The target is holo-[acyl-carrier-protein] synthase.

Target sequence: MIKGIGVDICDLRRLNHLDQLAKKILHVDEFSLYLSKGNDKAKREFVGGRFAVKEAFVKAAGYKSFKEICCLNDKNGKPYIKDEPCHVSISHENHYAVAFVVIENNDPNQ

Starting binder sequence: GEEKEIEVIAKLLKSPLIIKRLFTSVLLANGMDSEEDEKFEEKFEKLFKEASKDESKREELVEAGKEFLKYAKKKGYKGLTKKNVLKQ

The predicted pose of the binder on its target:
Amino acid sequence: MIKGIGVDICDLRRLNHLDQLAKKILHVDEFSLYLSKGNDKAKREFVGGRFAVKEAFVKAAGYKSFKEICCLNDKNGKPYIKDEPCHVSISHENHYAVAFVVIENNDPNQ
Amino acid sequence: GEEKEIEVIAKLLKSPLIIKRLFTSVLLANGMDSEEDEKFEEKFEKLFKEASKDESKREELVEAGKEFLKYAKKKGYKGLTKKNVLKQ
């Protein structure tokens, strides 16, 4: 059962202070991924993508500190939010990152 | 102009969502590294959490939002636009 849906679009050109922004919004495990990016373009896409995910999550699930929202990638590269019953999708095009978050109800007797 | 946009934003600072978008817009555009910036960050972390659980705390959030808009304008921070605050 879907309990909430959120979408957000981030214009990457707004991100003028990437390292400072990353330190303020990223979970520690996300920050490790940020540091592993090989160039400024990849870092900008990462921070913008994670900002869009966190905005979408809050729209779907209600307030939570951005640093407490931990979005990682599985073995196949699919994004997920650690310890949350949700689905995440991220897309990038030119100067934009788009994120979509769907919160699902836990159903132990499916 | 910019002054007109700030006036429109000020009239809408009774919505917790708008206040959050105002803070986030300024953060994205300016980085916000001073001690005073950090005090606002701590205040908003507390107030958003409190107001999400107790509607009687909304007025404190609204007053903090008004204080922040005034501070951001005085500091010359970018991001105080309808596009970034009202339509995201």

All structures and binding changes described here are computed predictions, not measurements.

## Design 1: Asn30

Q: What happens when the binder's second helix takes the change Asn30 to Gln?

A: The design scores far below the starting binder, which remains the running best. Asn30 only grazes target His17 and Gln20, yet with Gln the binder cannot be placed reliably. Such light contacts do not explain the loss.

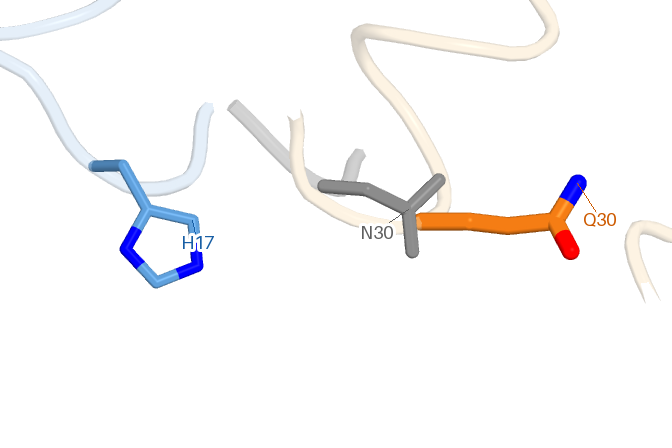
Binder Asn30 to Gln beside target His17, with the old side chain gray, the new one orange and the target blue. Only one of the repeated predictions is pictured each time, with dashes for its possible hydrogen bonds; the text counts only contacts that most of the models share.

## Design 2: Leu28 and Leu80

Q: How does the binder fare with Leu28 to Phe in helix 2 and Leu80 to Val in a loop?

A: It scores about level with the running best, and neither change is kept. Leu28 rests against target Leu15, Leu21 and Phe51. Phe keeps these partners and adds target Arg14, suggesting room for a larger nonpolar group. Binder position 80 has no lasting contact either way.

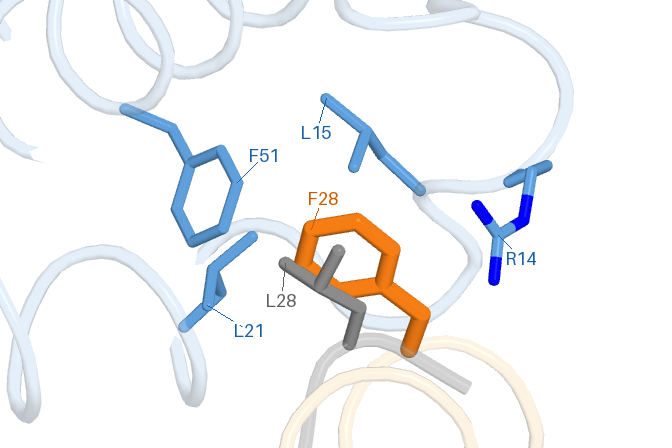
Binder Leu28 to Phe among target Arg14, Leu15, Leu21 and Phe51.

## Design 3: Arg21 and Leu27

Q: What comes of Arg21 to Lys with Leu27 to Tyr, both in binder helix 2?

A: The pair is expected to reduce affinity and is dropped. Arg21 lies near the similarly charged target Lys59, while Leu27 fits against target Leu21 and Lys24. No dependable binding position emerges afterward. Tyr may be too bulky here, but either change could be responsible.

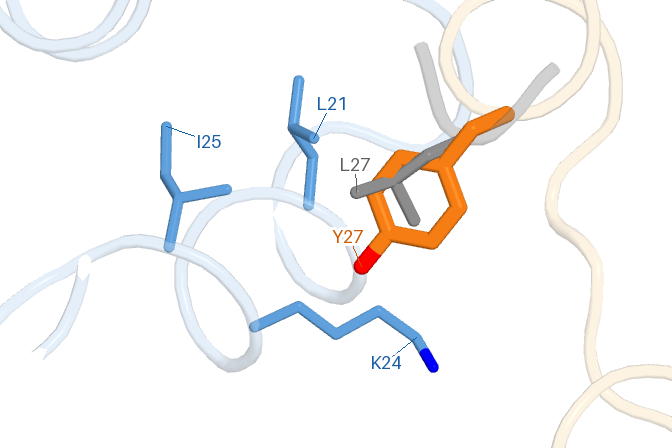
Binder Leu27 to Tyr beside target Leu21, Lys24 and Ile25.

## Design 4: Leu28 and Phe48

Q: What if the binder combines Leu28 to Met with Phe48 to Asn in helix 3?

A: The calculation shows no clear preference, so the running best stands. Met keeps leucine's partners, reaches target Arg14 and forms a backbone hydrogen bond with target Asn16. Asn48 touches target Tyr63, as Phe did. Other backbone hydrogen bonds appear, while binder Asn84 loses its packing against target Arg14, so gains and losses may cancel.

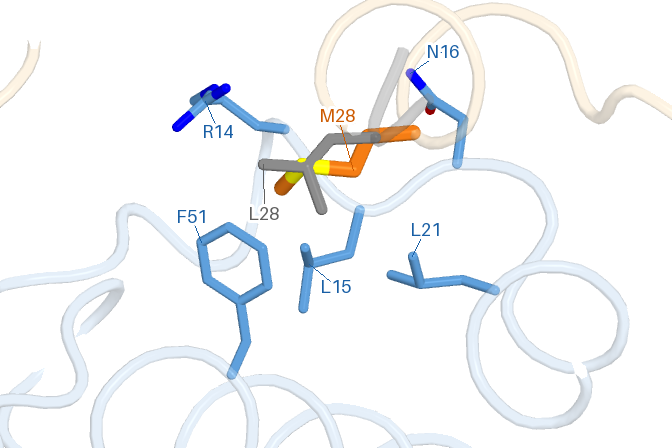
Binder Leu28 to Met with target Arg14, Leu15, Asn16, Leu21 and Phe51.

## Design 5: Lys20 and Thr24

Q: How do Lys20 to Glu and Thr24 to Tyr in binder helix 2 compare with the running best?

A: Together they outperform it in silico, and both are carried forward. Thr24 touches only target Phe51, whereas Tyr also reaches target Phe66, previously the partner of binder Lys20. Glu20 lands near target Glu55, another negative charge. An aromatic ring meeting two phenylalanines seems the likelier source of the gain, though neither change is tested alone.

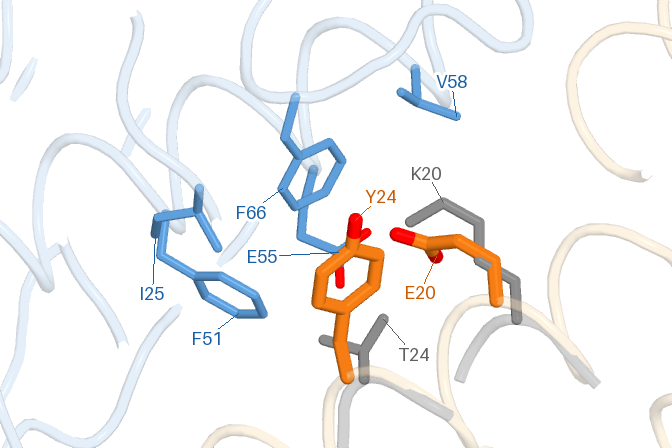
Binder Thr24 to Tyr and Lys20 to Glu with target Ile25, Phe51, Glu55, Val58 and Phe66.

## Design 6: Lys4 and Leu12

Q: What is the effect of Lys4 to Gly and Leu12 to Lys in binder helix 1?

A: This design is expected to enhance affinity and becomes the running best. Neither position holds a consistent target contact before or after, but the binder shifts. Its Pro16 now meets target Tyr63, and its Leu17 meets target Val58 and Phe66. Binder Glu20 also escapes the charge of target Glu55.

These gains may outweigh a lost salt bridge to target Asp8 and a lost backbone hydrogen bond to target Asn16. The contacts do not reveal why the binder moves.

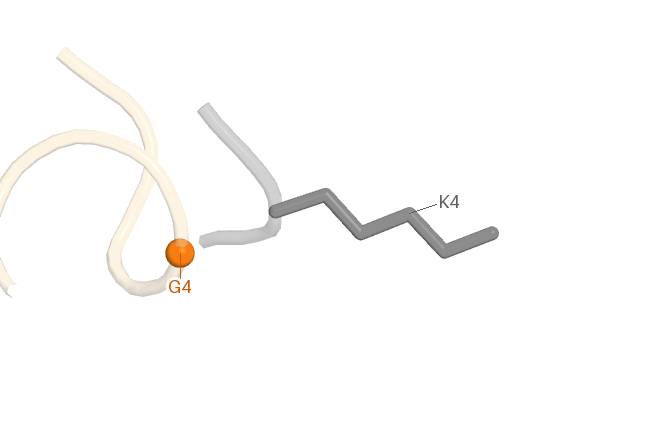
Binder Lys4 to Gly, with no target residue near enough to draw.

## Design 7: Glu41

Q: Does Glu41 to Gln in binder helix 3 make a difference?

A: It scores below the running best, so Glu stays. Both side chains lie against target Lys24, but neutral Gln cannot keep the salt bridge. Losing that charge pair plausibly explains the decline, although other contacts rearrange too: binder Glu20 gives up hydrogen bonds to target Tyr63 and the backbone of target Phe66.

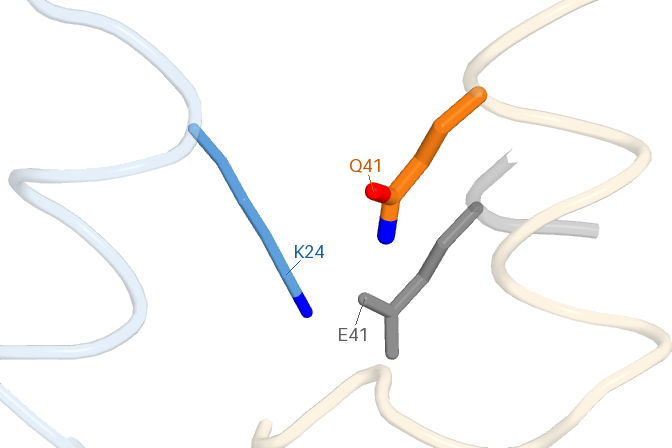
Binder Glu41 to Gln beside target Lys24.

## Design 8: Met32

Q: What follows from Met32 to Glu, in the binder loop after helix 2?

A: The calculation strongly disfavors it, and it is discarded. The Met32 backbone hydrogen-bonds to target Gln20. Glu loses that bond and merely brushes target Lys24, forming no salt bridge. Neighboring binder Asp33 also loses its bond to Gln20, which suggests that the new side chain disturbs how the loop sits.

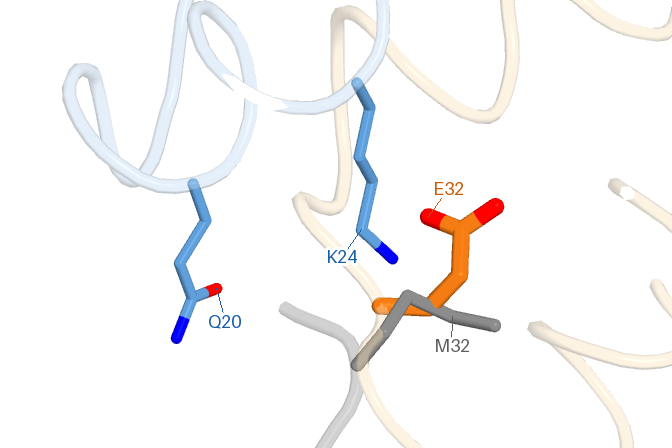
Binder Met32 to Glu near target Gln20 and Lys24.

## Design 9: Ala29 and Met32

Q: How does the binder respond to Ala29 to Gln in helix 2 together with Met32 to Gln?

A: It underperforms badly in silico, and both changes are dropped. Position 29 loses its faint contact with target His17, and position 32 trades its backbone bond to target Gln20 for a glancing touch. Binder Gly31 also loses its bond to His17. The loop again seems unsettled, now without added charge, though Gln29 may share the blame.

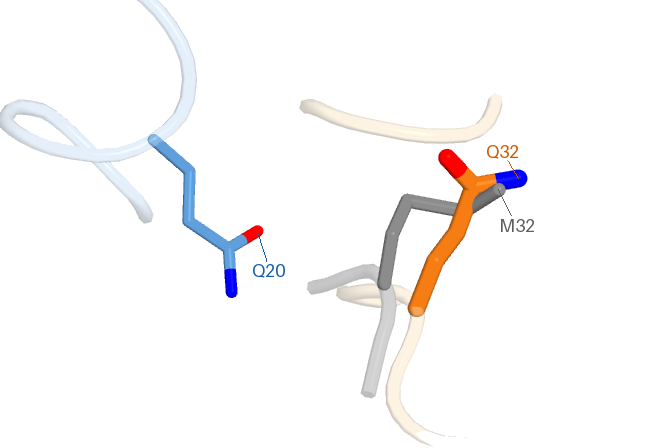
Binder Met32 to Gln beside target Gln20.

## Design 10: Arg58

Q: What does Arg58 to Phe do in binder helix 4?

A: Reduced affinity is expected, so Arg is retained. Arg58 leans on target Tyr63, while Phe finds no regular partner. The binder shifts, separating its Pro16 from target Tyr63 and its Leu17 from target Val58 and Phe66. The long Arg side chain may help support the arrangement reached in design 6.

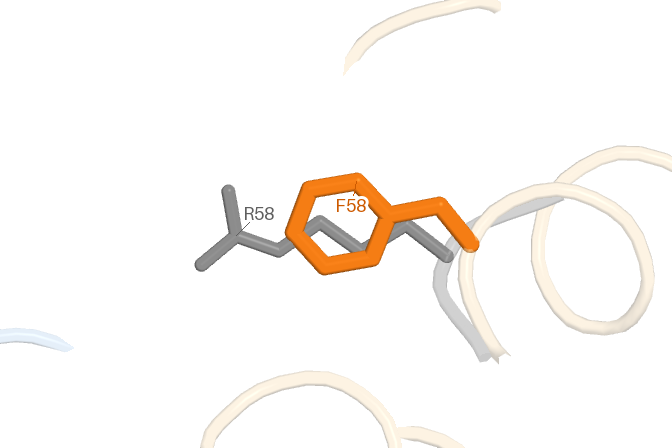
Binder Arg58 to Phe, with the old binder overlaid on the new pose and no target residue near enough to draw.

## Design 11: Lys49 and Ala51

Q: Where do Lys49 to Arg and Ala51 to Leu, both in helix 3, leave the binder?

A: It scores far below the running best, and neither change survives. Lys49 skims target Ser65 and Glu68, and Ala51 sits against target Tyr63. The altered binder yields no trustworthy complex. Leu might crowd a space suited to alanine's methyl group, but its effect cannot be separated from that of Arg49.

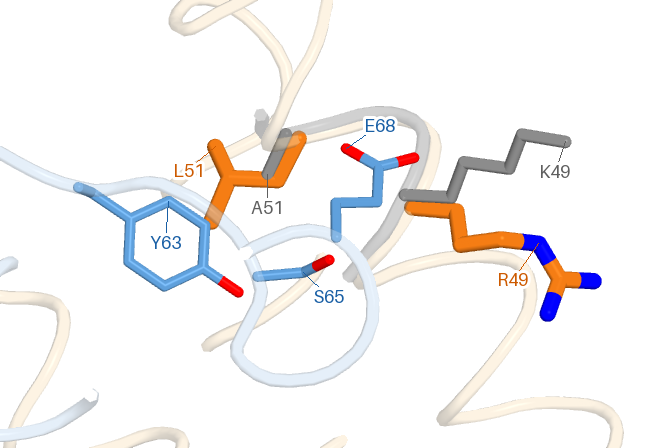
Binder Lys49 to Arg and Ala51 to Leu, overlaid on the earlier pose with target Tyr63, Ser65 and Glu68.

## Design 12: Ser25

Q: What is predicted for Ser25 to Asp in binder helix 2?

A: The change is expected to reduce affinity sharply and is rejected. Ser hydrogen-bonds to target Arg14, and Asp turns this into a salt bridge. However, binder Ser52 loses its hydrogen bond to target Glu68, and binder Arg58 leaves target Tyr63. The new charge pair may not repay those losses and the cost of stripping water from a carboxylate.

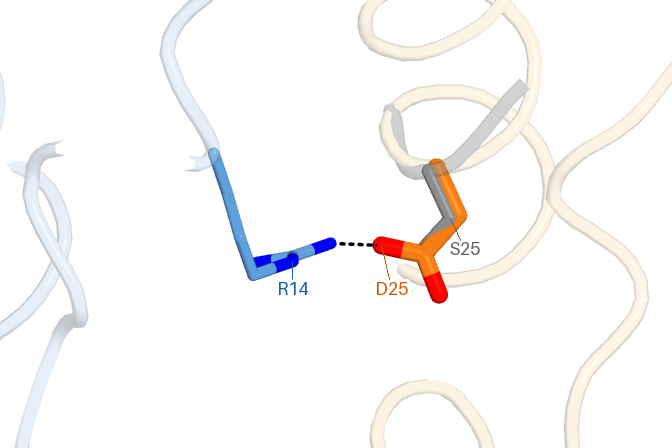
Binder Ser25 to Asp beside target Arg14.

## Design 13: Leu28 and Met32

Q: What happens with both Leu28 to Gln and Met32 to Gln in the binder?

A: The pair is heavily disfavored by the calculation and set aside. Gln28 still touches target Leu15 and Leu21 and adds hydrogen bonds with target Arg14 and Asn16, but its polar amide probably suits this oily patch poorly. Gln32 again loses the backbone bond to target Gln20, so the decline cannot be assigned to position 28 alone.

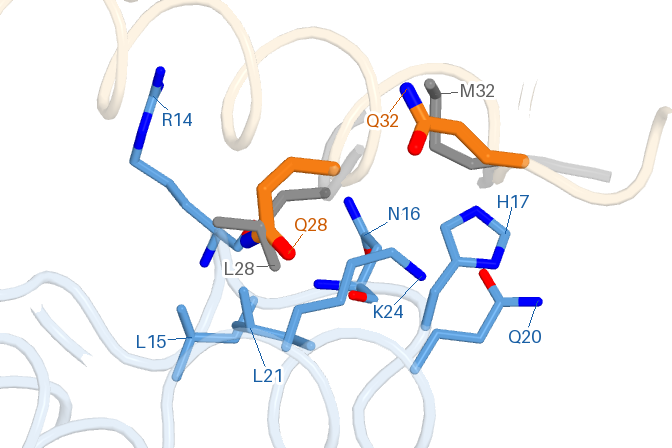
Binder Leu28 to Gln and Met32 to Gln with target Arg14, Leu15, Asn16, His17, Gln20, Leu21 and Lys24.

## Design 14: Arg21 and Phe48

Q: How do Arg21 to Val in binder helix 2 and Phe48 to Tyr in helix 3 fare?

A: They underperform in silico by a wide margin and are not kept. In the running best, Arg21 forms a salt bridge with target Glu55 despite nearby target Lys59, while Phe48 only grazes target Tyr63 and Ser65. Short, uncharged Val cannot make that bridge. This is a possible cause, but the new complex is too uncertain to inspect.

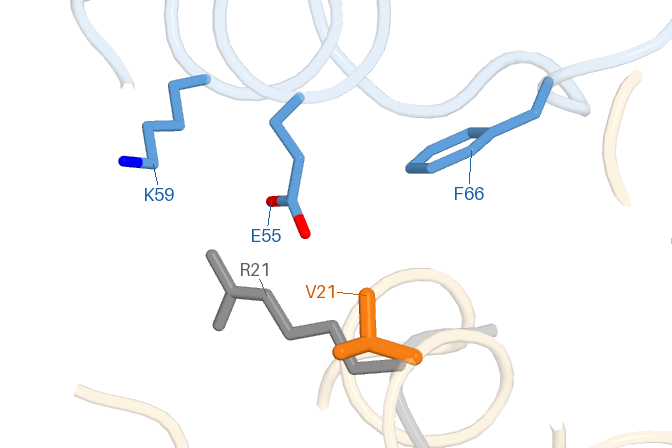
Binder Arg21 to Val, overlaid on the earlier pose with target Glu55, Lys59 and Phe66.

## Design 15: Glu20 and Tyr24

Q: What results from Glu20 to Trp and Tyr24 to Arg in binder helix 2?

A: The design scores far below the running best and is abandoned. As the binder shifts, Trp stays against target Tyr63 and Phe66 but exchanges glutamate's hydrogen bonds with them for one to target Glu55. Arg24 keeps target Phe51 and Phe66 but loses tyrosine's contacts with target Leu21 and Ile25. A charge in this nonpolar patch is probably costly, though both changes may contribute.

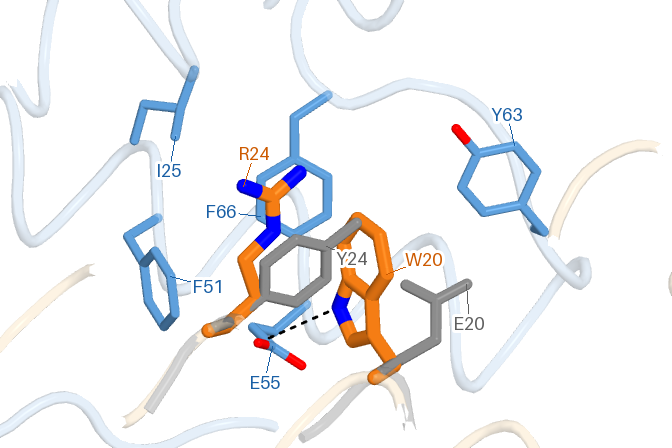
Binder Glu20 to Trp and Tyr24 to Arg, with the old binder overlaid on the new pose, among target Ile25, Phe51, Glu55, Tyr63 and Phe66.

## Design 16: Leu28

Q: What does binder Leu28 to Met do on its own?

A: It is favored by the calculation and gives a new running best. Leu28 at this stage touches target Arg14, Leu15 and Leu21 but misses Phe51. The longer, flexible Met reaches them all, apparently outweighing the lost contact between binder Arg58 and target Tyr63. Designs 2 and 4 replace a Leu that already reaches Phe51, which may explain their level outcomes, though each also carries a second change.

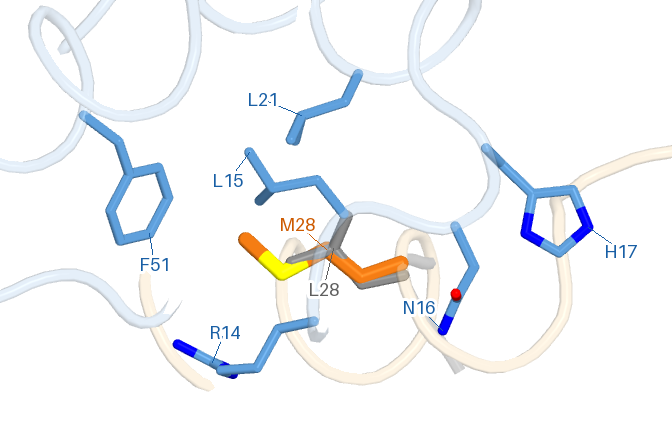
Binder Leu28 to Met among target Arg14, Leu15, Asn16, His17, Leu21 and Phe51.

## What the target wants

Design 16 is the overall best and scores far above the start, with a confidently predicted interface. It carries Lys4 to Gly, Leu12 to Lys, Lys20 to Glu, Thr24 to Tyr and Leu28 to Met.

Final binder sequence: GEEGEIEVIAKKLKSPLIIERLFYSVLMANGMDSEEDEKFEEKFEKLFKEASKDESKREELVEAGKEFLKYAKKKGYKGLTKKNVLKQ

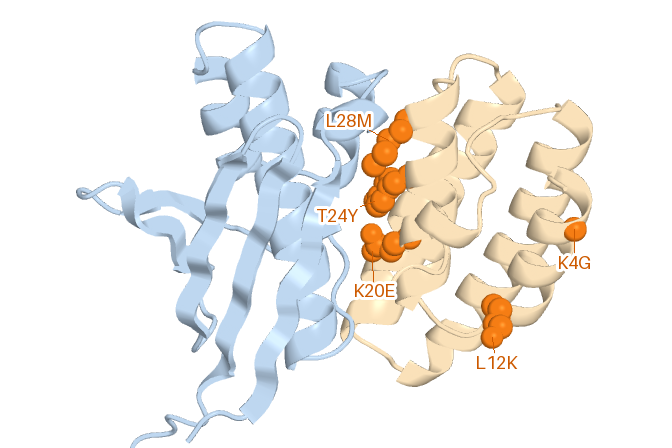
The final complex, with the target pale blue, the binder pale orange and side chains that differ from the start as orange spheres.

The predictions favor a nonpolar core on binder helix 2: aromatic Tyr24 against target Leu21, Ile25, Phe51 and Phe66, with Leu27 alongside and flexible Met28 reaching target Leu15 and Phe51. Binder Pro16, Leu17 and the small Ala51 extend the packing to target Val58 and Tyr63. Away from the interface, binder Gly4 and Lys12 are favored as a pair.

Around that core, the preferred design has well-placed polar groups. Binder Glu20 hydrogen-bonds to target Tyr63, and neutral binder Ser25 to target Arg14. Binder Arg21 and Glu41 supply opposite charges for target Glu55 and Lys24, while the binder loop at Met32 and Asp33 holds target Gln20.

The predictions argue against replacing binder Met32 with a polar residue, neutralizing Glu41, or placing Asp at 25, Gln at 30 or Phe at 58. With less certainty, since the changes come in pairs, they also discourage charged or amide side chains at 24 and 28, extra bulk at 27 and 51, and the loss of Arg21.